Target, a thioredoxin family protein from Betaproteobacteria: MNTLSRVLTGLLFALLSSLGVAQDLPTKFDPHRDAAKDVTTAQSLAKATGRRVLVDVGGEWCVWCRMLDRFIASQPPIRALIDSQYVWVKVNYSPENKNTAVLSRWPKIRGYPYLLVLDGAGKLLHAQGVQGLETETEKEADENYDPDRVMAFLNRYATATSVPAQHY

Starting design, an 84-residue minibinder: SSDDNDPNEPKKQSEVLESEKKHGELLAEAYRLKAEVERKKAAGDEEAARLARELEELYKQFFEQSREIARNFWTWTDEGLQQQ

Backbone model:
């Protein structure tokens, strides 16, 4: 293994370590987490990077929550918009942990998944149920989110300008 | 418990979770059947049309279950929030 290969290996390891720190927020609905802390962390990151917080309320029991995750994974433009403009944070609601302290701050949830857009200070900008994001037809179970509606929602509530977030 | 036998009580969380398990089983079966329909279409197999009709019926069951769960989730959500 030559010197250049060792340097390149070290740089890749450092980059992966940085990405690992950025993944302290939950990537799934976890009943063992304190969602109030996770939302606070997401707000701090959103403020530092000029992004919004996208709160995803649901649970591993929730079929439509799992279908949303699958849909976003299948939609590169939507995934890229979320990564660049939002801090995505999953908030668990389940018999084991209802996260009432954080969920009571927001309007009554009428179904899952429930999406909330916050600014970096935690101000609620918008609450979005599934109904505004689904297709108008019930033809296929795995094609029930509308890419144009999801993209329109995300574009509408992203930061109005690309001005660097450090000015917030 | 009183939740099991009172017709005026909201559905228990365990009943909602069991309904979601059934819903996920319908989805998994729909994925399997869709894949088979596509394979038989590609092979020119005449059975593809019959399986596509079966898949359509499975989608109807899936969406009926979705609507039932949504009605019950509003009740379960209210109970969870009201206890605070």
């Amino acid at each position: 293994m030559n010197t250049l290969s060792r340097v390149l290996t070290g740089l890749l390891f450092a980059l992966l370590s940085s990405l690992g720190v950025a993944q302290d927020l939950p990537t799934k609905f976890d009943p063992h987490r304190d969602a109030a802390k996770d939302v606070t962390t997401a707000q701090s990151l959103a403020k530092a990077t000029g992004r919004r917080v996208l709160v995803d309320v649901g649970g591993e029991w929730c079929v439509w929550c799992r279908m949303l995750d699958r849909f976003i994974a299948s939609q590169p433009p939507i995934r890229a918009l979320i990564d660049s403009q939002y801090v995505w944070v999953k908030v668990n609601y389940s018999p084991e942990n209802k996260n009432t302290a954080v969920l009571s701050r927001w309007p009554k949830i009428r179904g899952y998944p429930y999406l909330l857009v916050l600014d970096g200070a935690g101000k609620l900008l918008h609450a979005q149920g599934v109904q505004g994001l689904e297709t108008e037809t019930e033809k296929e179970a795995d094609e029930n989110y509308d890419p144009d509606r999801v993209m329109a929602f995300l574009n509408r509530y992203a930061t109005a300008t690309s001005v660097p977030a450090q000015h917030y | 418990s009183s939740d099991d036998n009172d017709p005026n009580e909201p559905k228990k969380q365990s009943e909602v979770l069991e309904s979601e398990k059934k819903h996920g089983e319908l989805l998994a079966e729909a994925y399997r059947l869709k894949a088979e329909v596509e394979r038989k279409k590609a092979a020119g197999d005449e059975e593809a049309a019959r399986l596509a009709r079966e898949l359509e019926e499975l989608y109807k069951q899936f969406f009926e279950q979705s609507r039932e769960i949504a009605r019950n989730f509003w009740t379960w959500t209210d109970e969870g929030l009201q206890q605070q």

The site centres on a hydrophobic patch formed by the target's Trp61, Val63, Trp64 and Met67. To one side are target loops carrying Tyr93, Pro95 and the basic Lys98 and Arg110. To the other is a largely acidic target loop running from Glu138 to Asn144. The binder covers this surface mainly with its first two helices. All structures and binding effects described here are computed predictions, and however reasonable they look, none has been measured.

The first mutant combines Glu20Tyr in binder helix 1 with Phe63Arg in helix 2, and its predicted binding is weaker than that of the start. Originally, Glu20 rests against target Trp61 and hydrogen-bonds to the backbone of target Val63, while Phe63 lies against target Glu138 and Asn144. The mutant cannot be placed reliably, so its contacts are unknown and neither swap can be singled out.

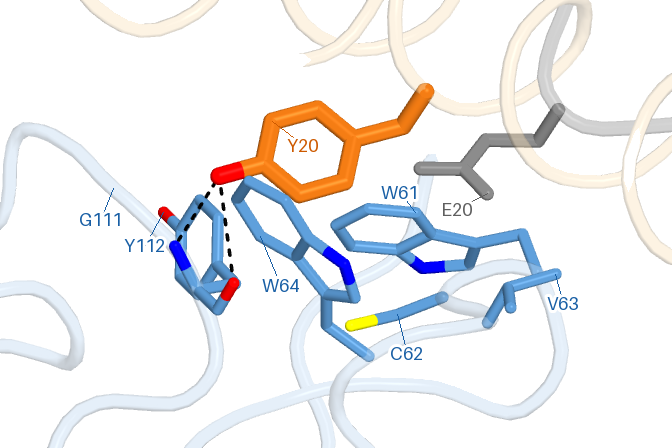
Glu20Tyr, with the old side chain in gray, the new one in orange and target residues, including Trp61, Val63 and Trp64, in blue. Throughout, dashed lines are the polar contacts of just the one model drawn; the discussion ignores those that don't recur across predictions.

With Gln13Asp in helix 1 and Phe63Tyr in helix 2, the modelled interaction also gets weaker. The first swap puts a charge where Gln13 touched target Pro95, and the second adds a hydroxyl to the ring beside target Glu138 and Asn144. Either group could be costly to bury, but without a dependable pose that remains a guess.

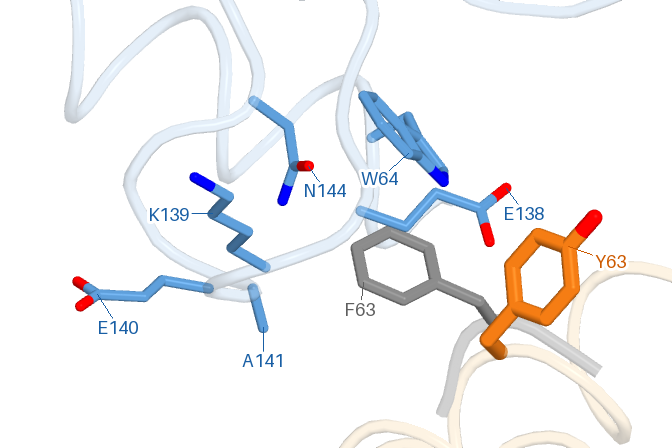
Phe63Tyr, overlaid on the earlier design's pose, near target Trp64, Glu138 and Asn144.

Pairing Lys34Gln in helix 1 with Trp74Asp in helix 2 is predicted to be damaging. Lys34 forms salt bridges with target Glu140, Asp142 and Glu143, which a neutral glutamine cannot do, whereas Trp74 only grazes target Ile109 and Arg110. The lost positive charge is a plausible cause, although the swaps come together and the mutant's placement is uncertain. The start remains the running best.

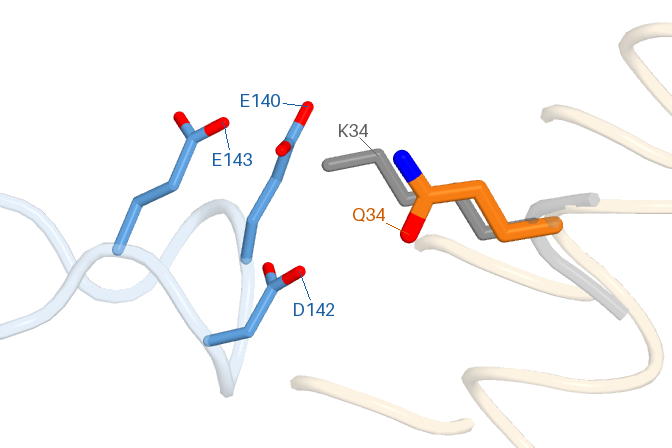
Lys34Gln, superimposed on the earlier design's pose, with target Glu140, Asp142 and Glu143.

Gln13Trp, alone in helix 1, makes predicted binding much stronger. Where the glutamine reached only target Pro95, the tryptophan lies against target Trp61, Tyr93, Ser94, Pro95 and Lys98. Its broad ring probably fills a space between aromatic and proline surfaces that glutamine leaves open. The binder also shifts: its Glu9 gains a salt bridge to target Lys98, and its Trp74 settles against target Trp61 and Tyr112. In exchange, binder Leu17 leaves target Pro95 and binder Trp76 leaves target Tyr93. This mutant becomes the running best.

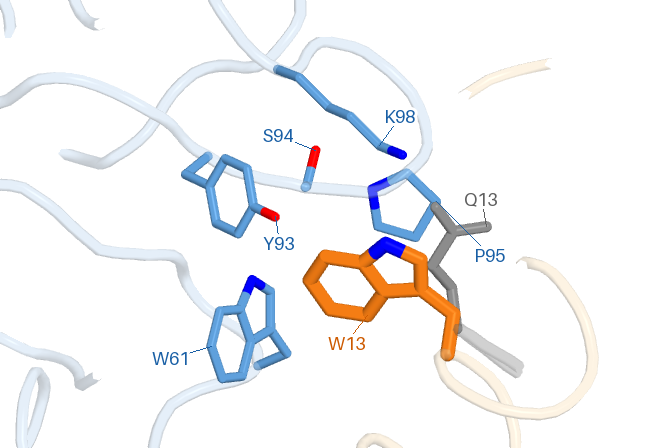
Gln13Trp among target Trp61, Tyr93, Ser94, Pro95 and Lys98.

Adding Tyr31Arg in helix 1 and Thr75Gly in the loop after helix 2 is predicted to be advantageous. Tyr31 touched target Arg70 and Asp142 and hydrogen-bonded to the former. The arginine stays against both and forms a salt bridge with target Asp142, although it brings a like charge near target Arg70 and binder Lys34 loses its own bridge to that aspartate. Thr75 only brushed target Arg110, whereas Gly75 bonds to it through the backbone, perhaps because glycine lets the loop bend more freely. Binder Asp6 and Asn8 also gain hydrogen bonds to target Tyr93. The credit cannot be divided, and both swaps are carried forward.

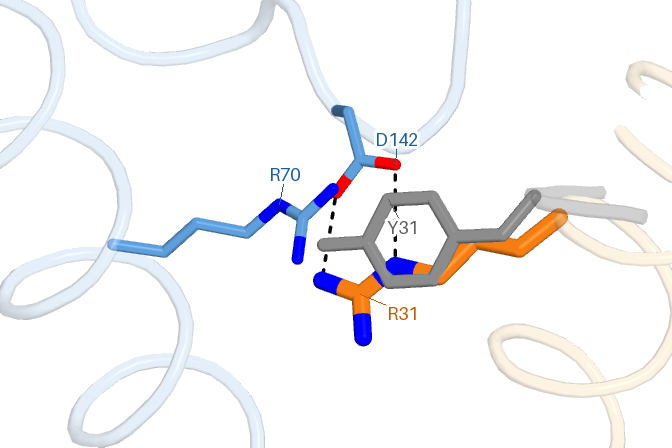
Tyr31Arg beside target Arg70 and Asp142.

The loop swaps Asn8Asp and Trp76Tyr leave predicted binding about the same. Binder residue 8 keeps its backbone hydrogen bond to target Tyr93 but trades its contacts with target Ile109 for one with Lys108, and binder Asp6 lets go of target Tyr93. Tyr76 preserves the tryptophan's hydrogen bond to the backbone of target Arg110 and its contact with target Gln131, so a smaller aromatic seems adequate. Neither swap is kept.

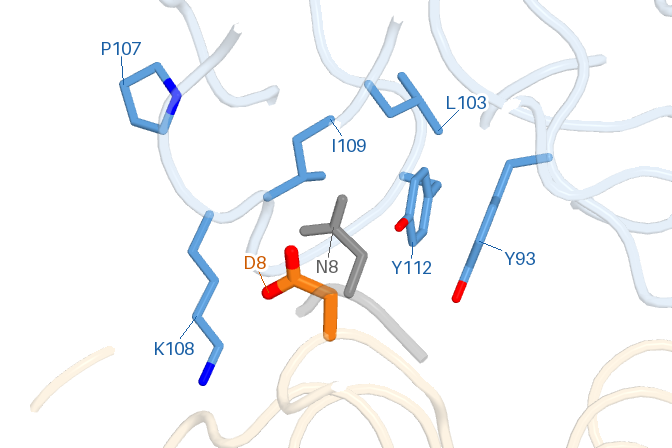
Asn8Asp with nearby target residues, including Tyr93, Lys108 and Ile109.

A mutant carrying Glu9Gln in the N-terminal loop and Glu20Tyr in helix 1 is less likely to bind, by the model. Gln9 still touches target Tyr93 and Lys98 but loses the salt bridge to the lysine. Tyr20 lies against target Trp61 and Cys62, without the glutamate's hydrogen bond to the backbone of target Val63. Both mutants containing Glu20Tyr fare worse, which suggests that a bulky ring is a poor substitute for that bond, though the swap is never tested alone.

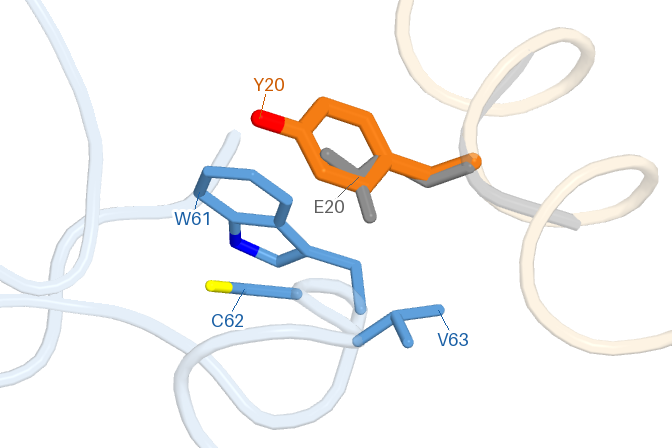
Glu20Tyr next to target Trp61, Cys62 and Val63.

Ser2Gly near the N-terminus and Gln82Glu in helix 3 are predicted to be tolerated, with no real gain. Neither position makes lasting contact with the target before or after, which fits the result. Binder Asp6 and Asn8 lose some packing against target Tyr93 and Ile109, respectively, at no apparent cost. The running best is unchanged.

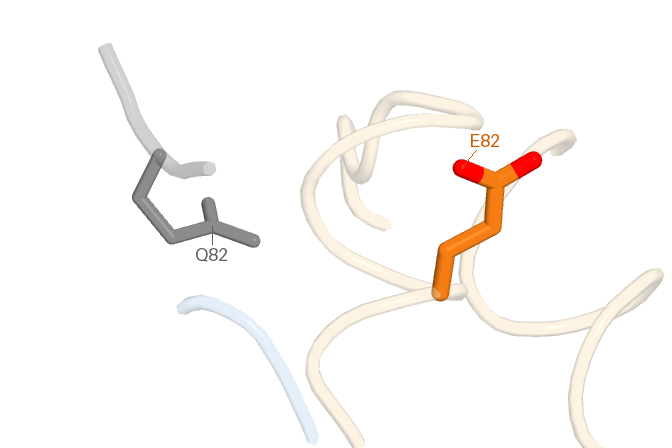
Gln82Glu, with the old binder overlaid on the new pose and no target residue near enough to draw.

The modelled interaction holds steady with Asp6Val in the N-terminal loop and Tyr59Ile in helix 2. Val6 gives up the aspartate's hydrogen bond and packing with target Tyr93 and merely skims target Lys108, while neighbouring binder residues rearrange their contacts. Ile59 lies against target Lys139 and Glu140, where the tyrosine covered Glu140 and Ala141. Neither original side chain appears essential, but the swaps bring no advantage and are dropped.

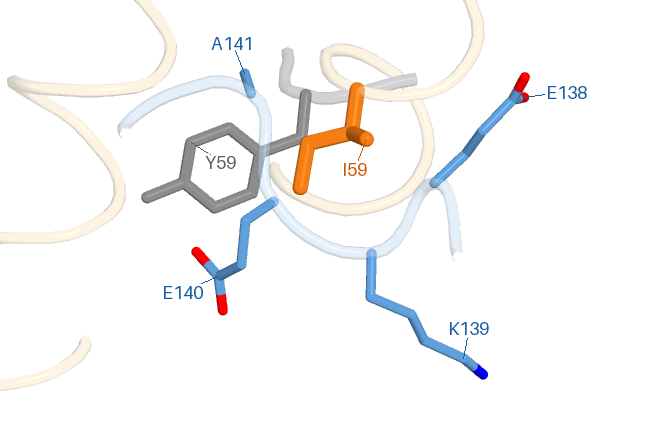
Tyr59Ile alongside target Glu138, Lys139, Glu140 and Ala141.

Glu9Leu, alone in the N-terminal loop, has little effect on predicted binding. The glutamate had a salt bridge to target Lys98 and a backbone hydrogen bond to target Tyr93, while the leucine hardly reaches the lysine. Binder Asp6 and Asn8 lose their bonds to target Tyr93 too. These loop contacts probably contribute little, as often happens where water competes for polar groups. That points further toward Tyr20 as the trouble in the mutant that also carried Glu9Gln. The running best keeps Glu9.

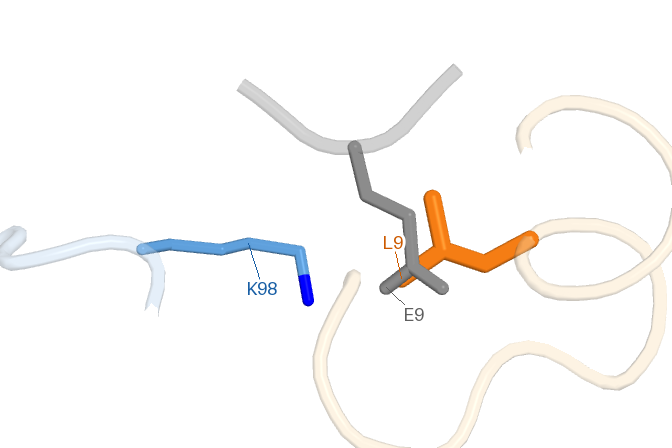
Glu9Leu and target Lys98, with the old binder superimposed on the new pose.

When Lys11Phe in the N-terminal loop joins Gly80Glu in helix 3, the modelled interaction gets stronger. Neither original residue had a persistent target contact. Glu80 now forms a salt bridge with target Arg110, while Phe11 makes only glancing contact with target Tyr93. That tyrosine gains a hydrogen bond from binder Glu9 and loses those from binder Asp6 and Asn8. The new charge pair is the most obvious explanation, but its effect is not separated from that of Phe11. Both swaps enter the running best.

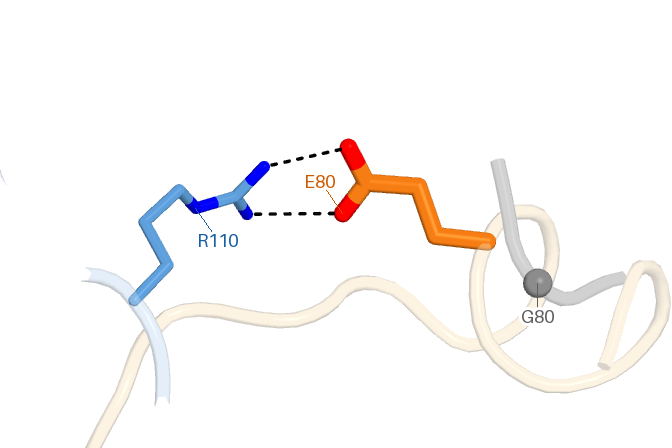
Gly80Glu with target Arg110.

Tyr59Asn in helix 2 is predicted to be neutral. The ring that lay against target Glu140 and Ala141 gives way to a small amide, which touches target Lys139 and Glu140 and hydrogen-bonds to the target backbone at Lys139 and Ala141. Those bonds may make up for the lost aromatic surface. Tyr59 stays.

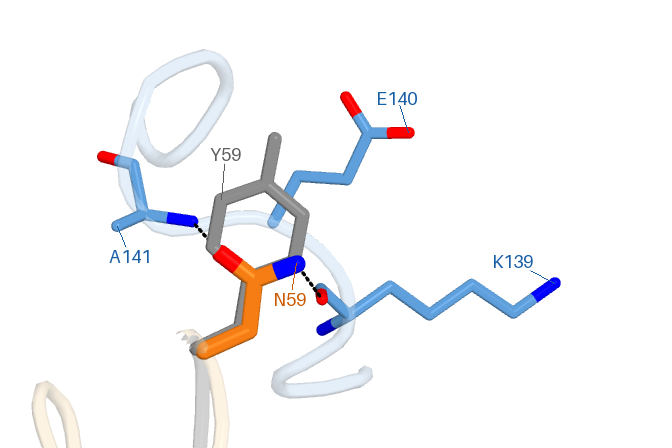
Tyr59Asn beside target Lys139, Glu140 and Ala141.

With Phe63His in helix 2 and Trp76Phe in the following loop, the design is about as likely to bind, by the model. Phe63 contacts target Trp64, Glu138, Glu140 and Asn144. The histidine retains only Glu138 of these but adds a hydrogen bond to the backbone of target Lys139. Phe76 cannot donate the tryptophan's hydrogen bond to the backbone of target Arg110 and leans against that residue instead. The gains and losses seem to balance, and neither swap is retained.

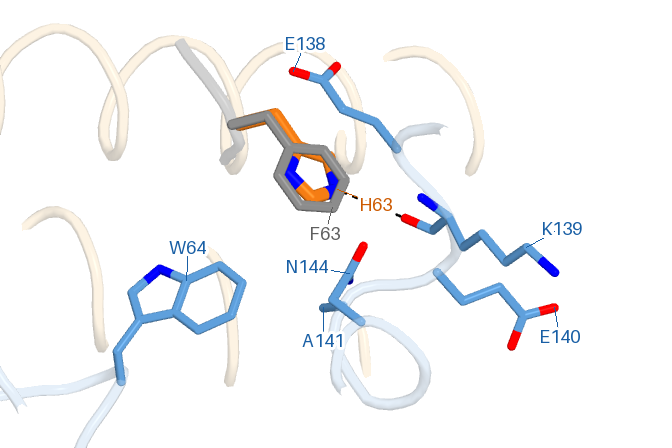
Phe63His with target Trp64 and loop residues including Glu138, Lys139 and Asn144.

Combining the loop swaps Glu9Leu and Gly75Glu makes no appreciable difference to predicted binding. Leu9 again forfeits the polar contacts with target Tyr93 and Lys98. Glu75 keeps the backbone hydrogen bond to target Arg110 and adds a salt bridge to target Lys108. Glycine is therefore not required for that backbone bond, and since Glu9Leu was neutral earlier, the added bridge probably offers little. The running best stays as it is.

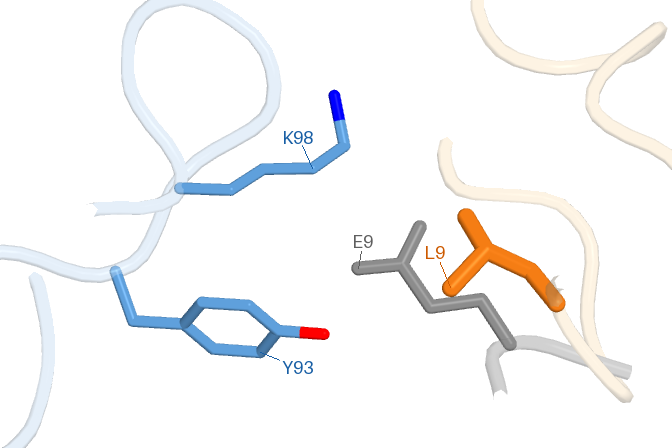
Glu9Leu near target Tyr93 and Lys98.

Glu20Gln and Leu26Met, both in helix 1, are predicted to be tolerated without improving the design. Gln20 reproduces the glutamate's packing against target Trp61 and its hydrogen bond to the backbone of target Val63, while binder residue 26 has no stable target contact in either form. Set beside the Glu20Tyr mutants, this suggests that shape and hydrogen bonding matter more than charge at position 20. Neither swap is adopted.

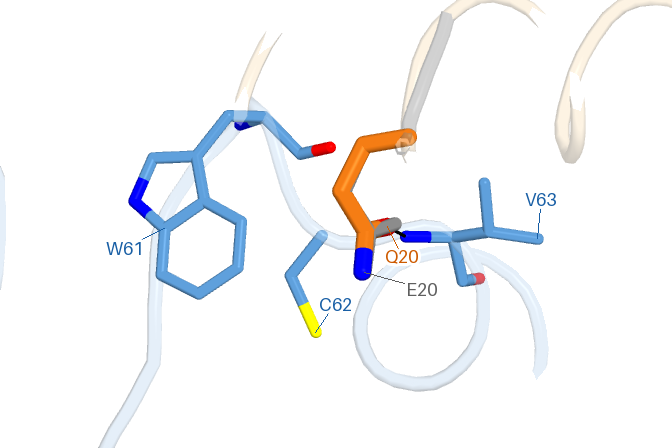
Glu20Gln alongside target Trp61, Cys62 and Val63.

Lys34Arg in helix 1 together with Phe62Leu in helix 2 gives weaker predicted binding. Phe62 sits against target Val63, Trp64, Met67 and Ala141, whereas the smaller leucine scarcely reaches even the alanine. Arg34 remains salt-bridged to target Glu143 but switches from target Glu140 to Asp142, which loses its bridge to binder Arg31. Binder Phe63 also comes away from target Trp64. Poorer coverage of the hydrophobic patch is the likelier cause, although competition between the binder's arginines may contribute. Both swaps are discarded.

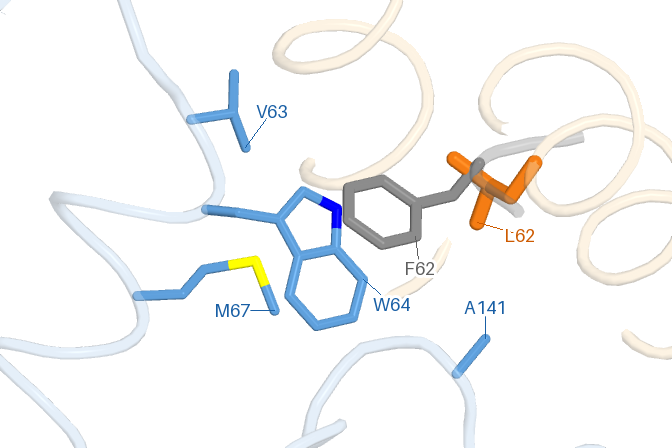
Phe62Leu with target Val63, Trp64, Met67 and Ala141.

Tyr59Glu in helix 2 leaves the modelled interaction essentially unchanged. Like the tyrosine, the glutamate touches target Glu140, and it replaces packing against target Ala141 with a hydrogen bond to that residue's backbone. Elsewhere, binder Leu27 gains contact with target Asp142 and binder Phe62 loses contact with target Val63. A negative charge might seem unwelcome beside this acidic loop, but with isoleucine and asparagine also accepted, the position appears permissive. The swap is not kept.

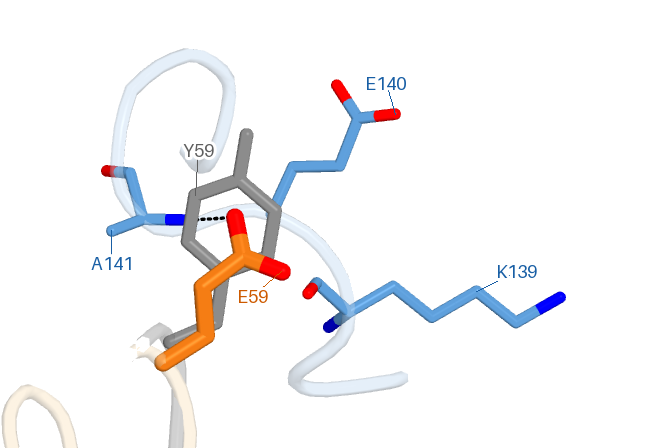
Tyr59Glu next to target Lys139, Glu140 and Ala141.

The best design overall carries Lys11Phe, Gln13Trp, Tyr31Arg, Thr75Gly and Gly80Glu, and its predicted binding is much stronger than that of the start.

Final design: SSDDNDPNEPFKWSEVLESEKKHGELLAEARRLKAEVERKKAAGDEEAARLARELEELYKQFFEQSREIARNFWGWTDEELQQQ

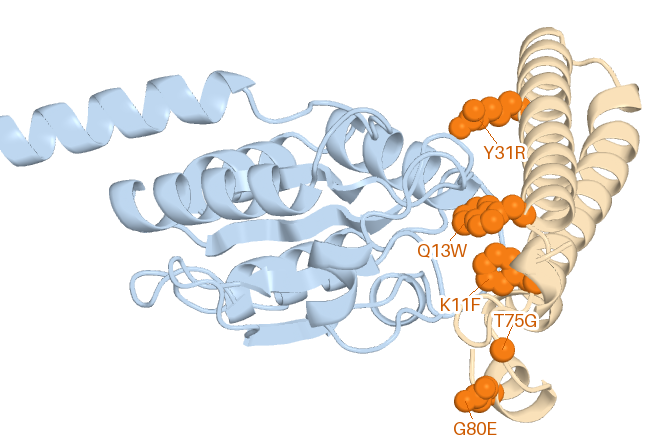
The whole final complex, with the target in pale blue, the binder in pale orange and the side chains that differ from the start as orange spheres.

Against this target, the predictions favor large aromatic side chains over the hydrophobic centre. The clearest case is tryptophan at binder position 13, spanning target Trp61, Tyr93 and Pro95, the only improvement traced to a single swap. Phenylalanine at binder position 62 appears to be preferred over target Val63, Trp64 and Met67, and binder Leu17, Leu27, Phe63 and Trp74 add to the surrounding packing. Binder position 20 is suited by glutamate or glutamine, either of which can lie against target Trp61 while bonding to the backbone of target Val63.

Around that centre, the predictions favor complementary charges, though the evidence comes from paired swaps. Binder Arg31 and Lys34 face target Glu140, Asp142 and Glu143, while binder Glu80 pairs with target Arg110, which also bonds to the binder backbone at position 75. Binder positions 9 and 59 accept varied side chains, and position 76 accepts other aromatics, all without predicted gain. The changes to avoid, each seen only alongside another swap, are tyrosine at binder position 20, a smaller side chain such as leucine at 62 and loss of the positive charge at 34. Aspartate at 13 or 74, arginine at 34, and arginine or tyrosine at 63 also deserve caution, since they appear only in mutants with weaker predicted binding.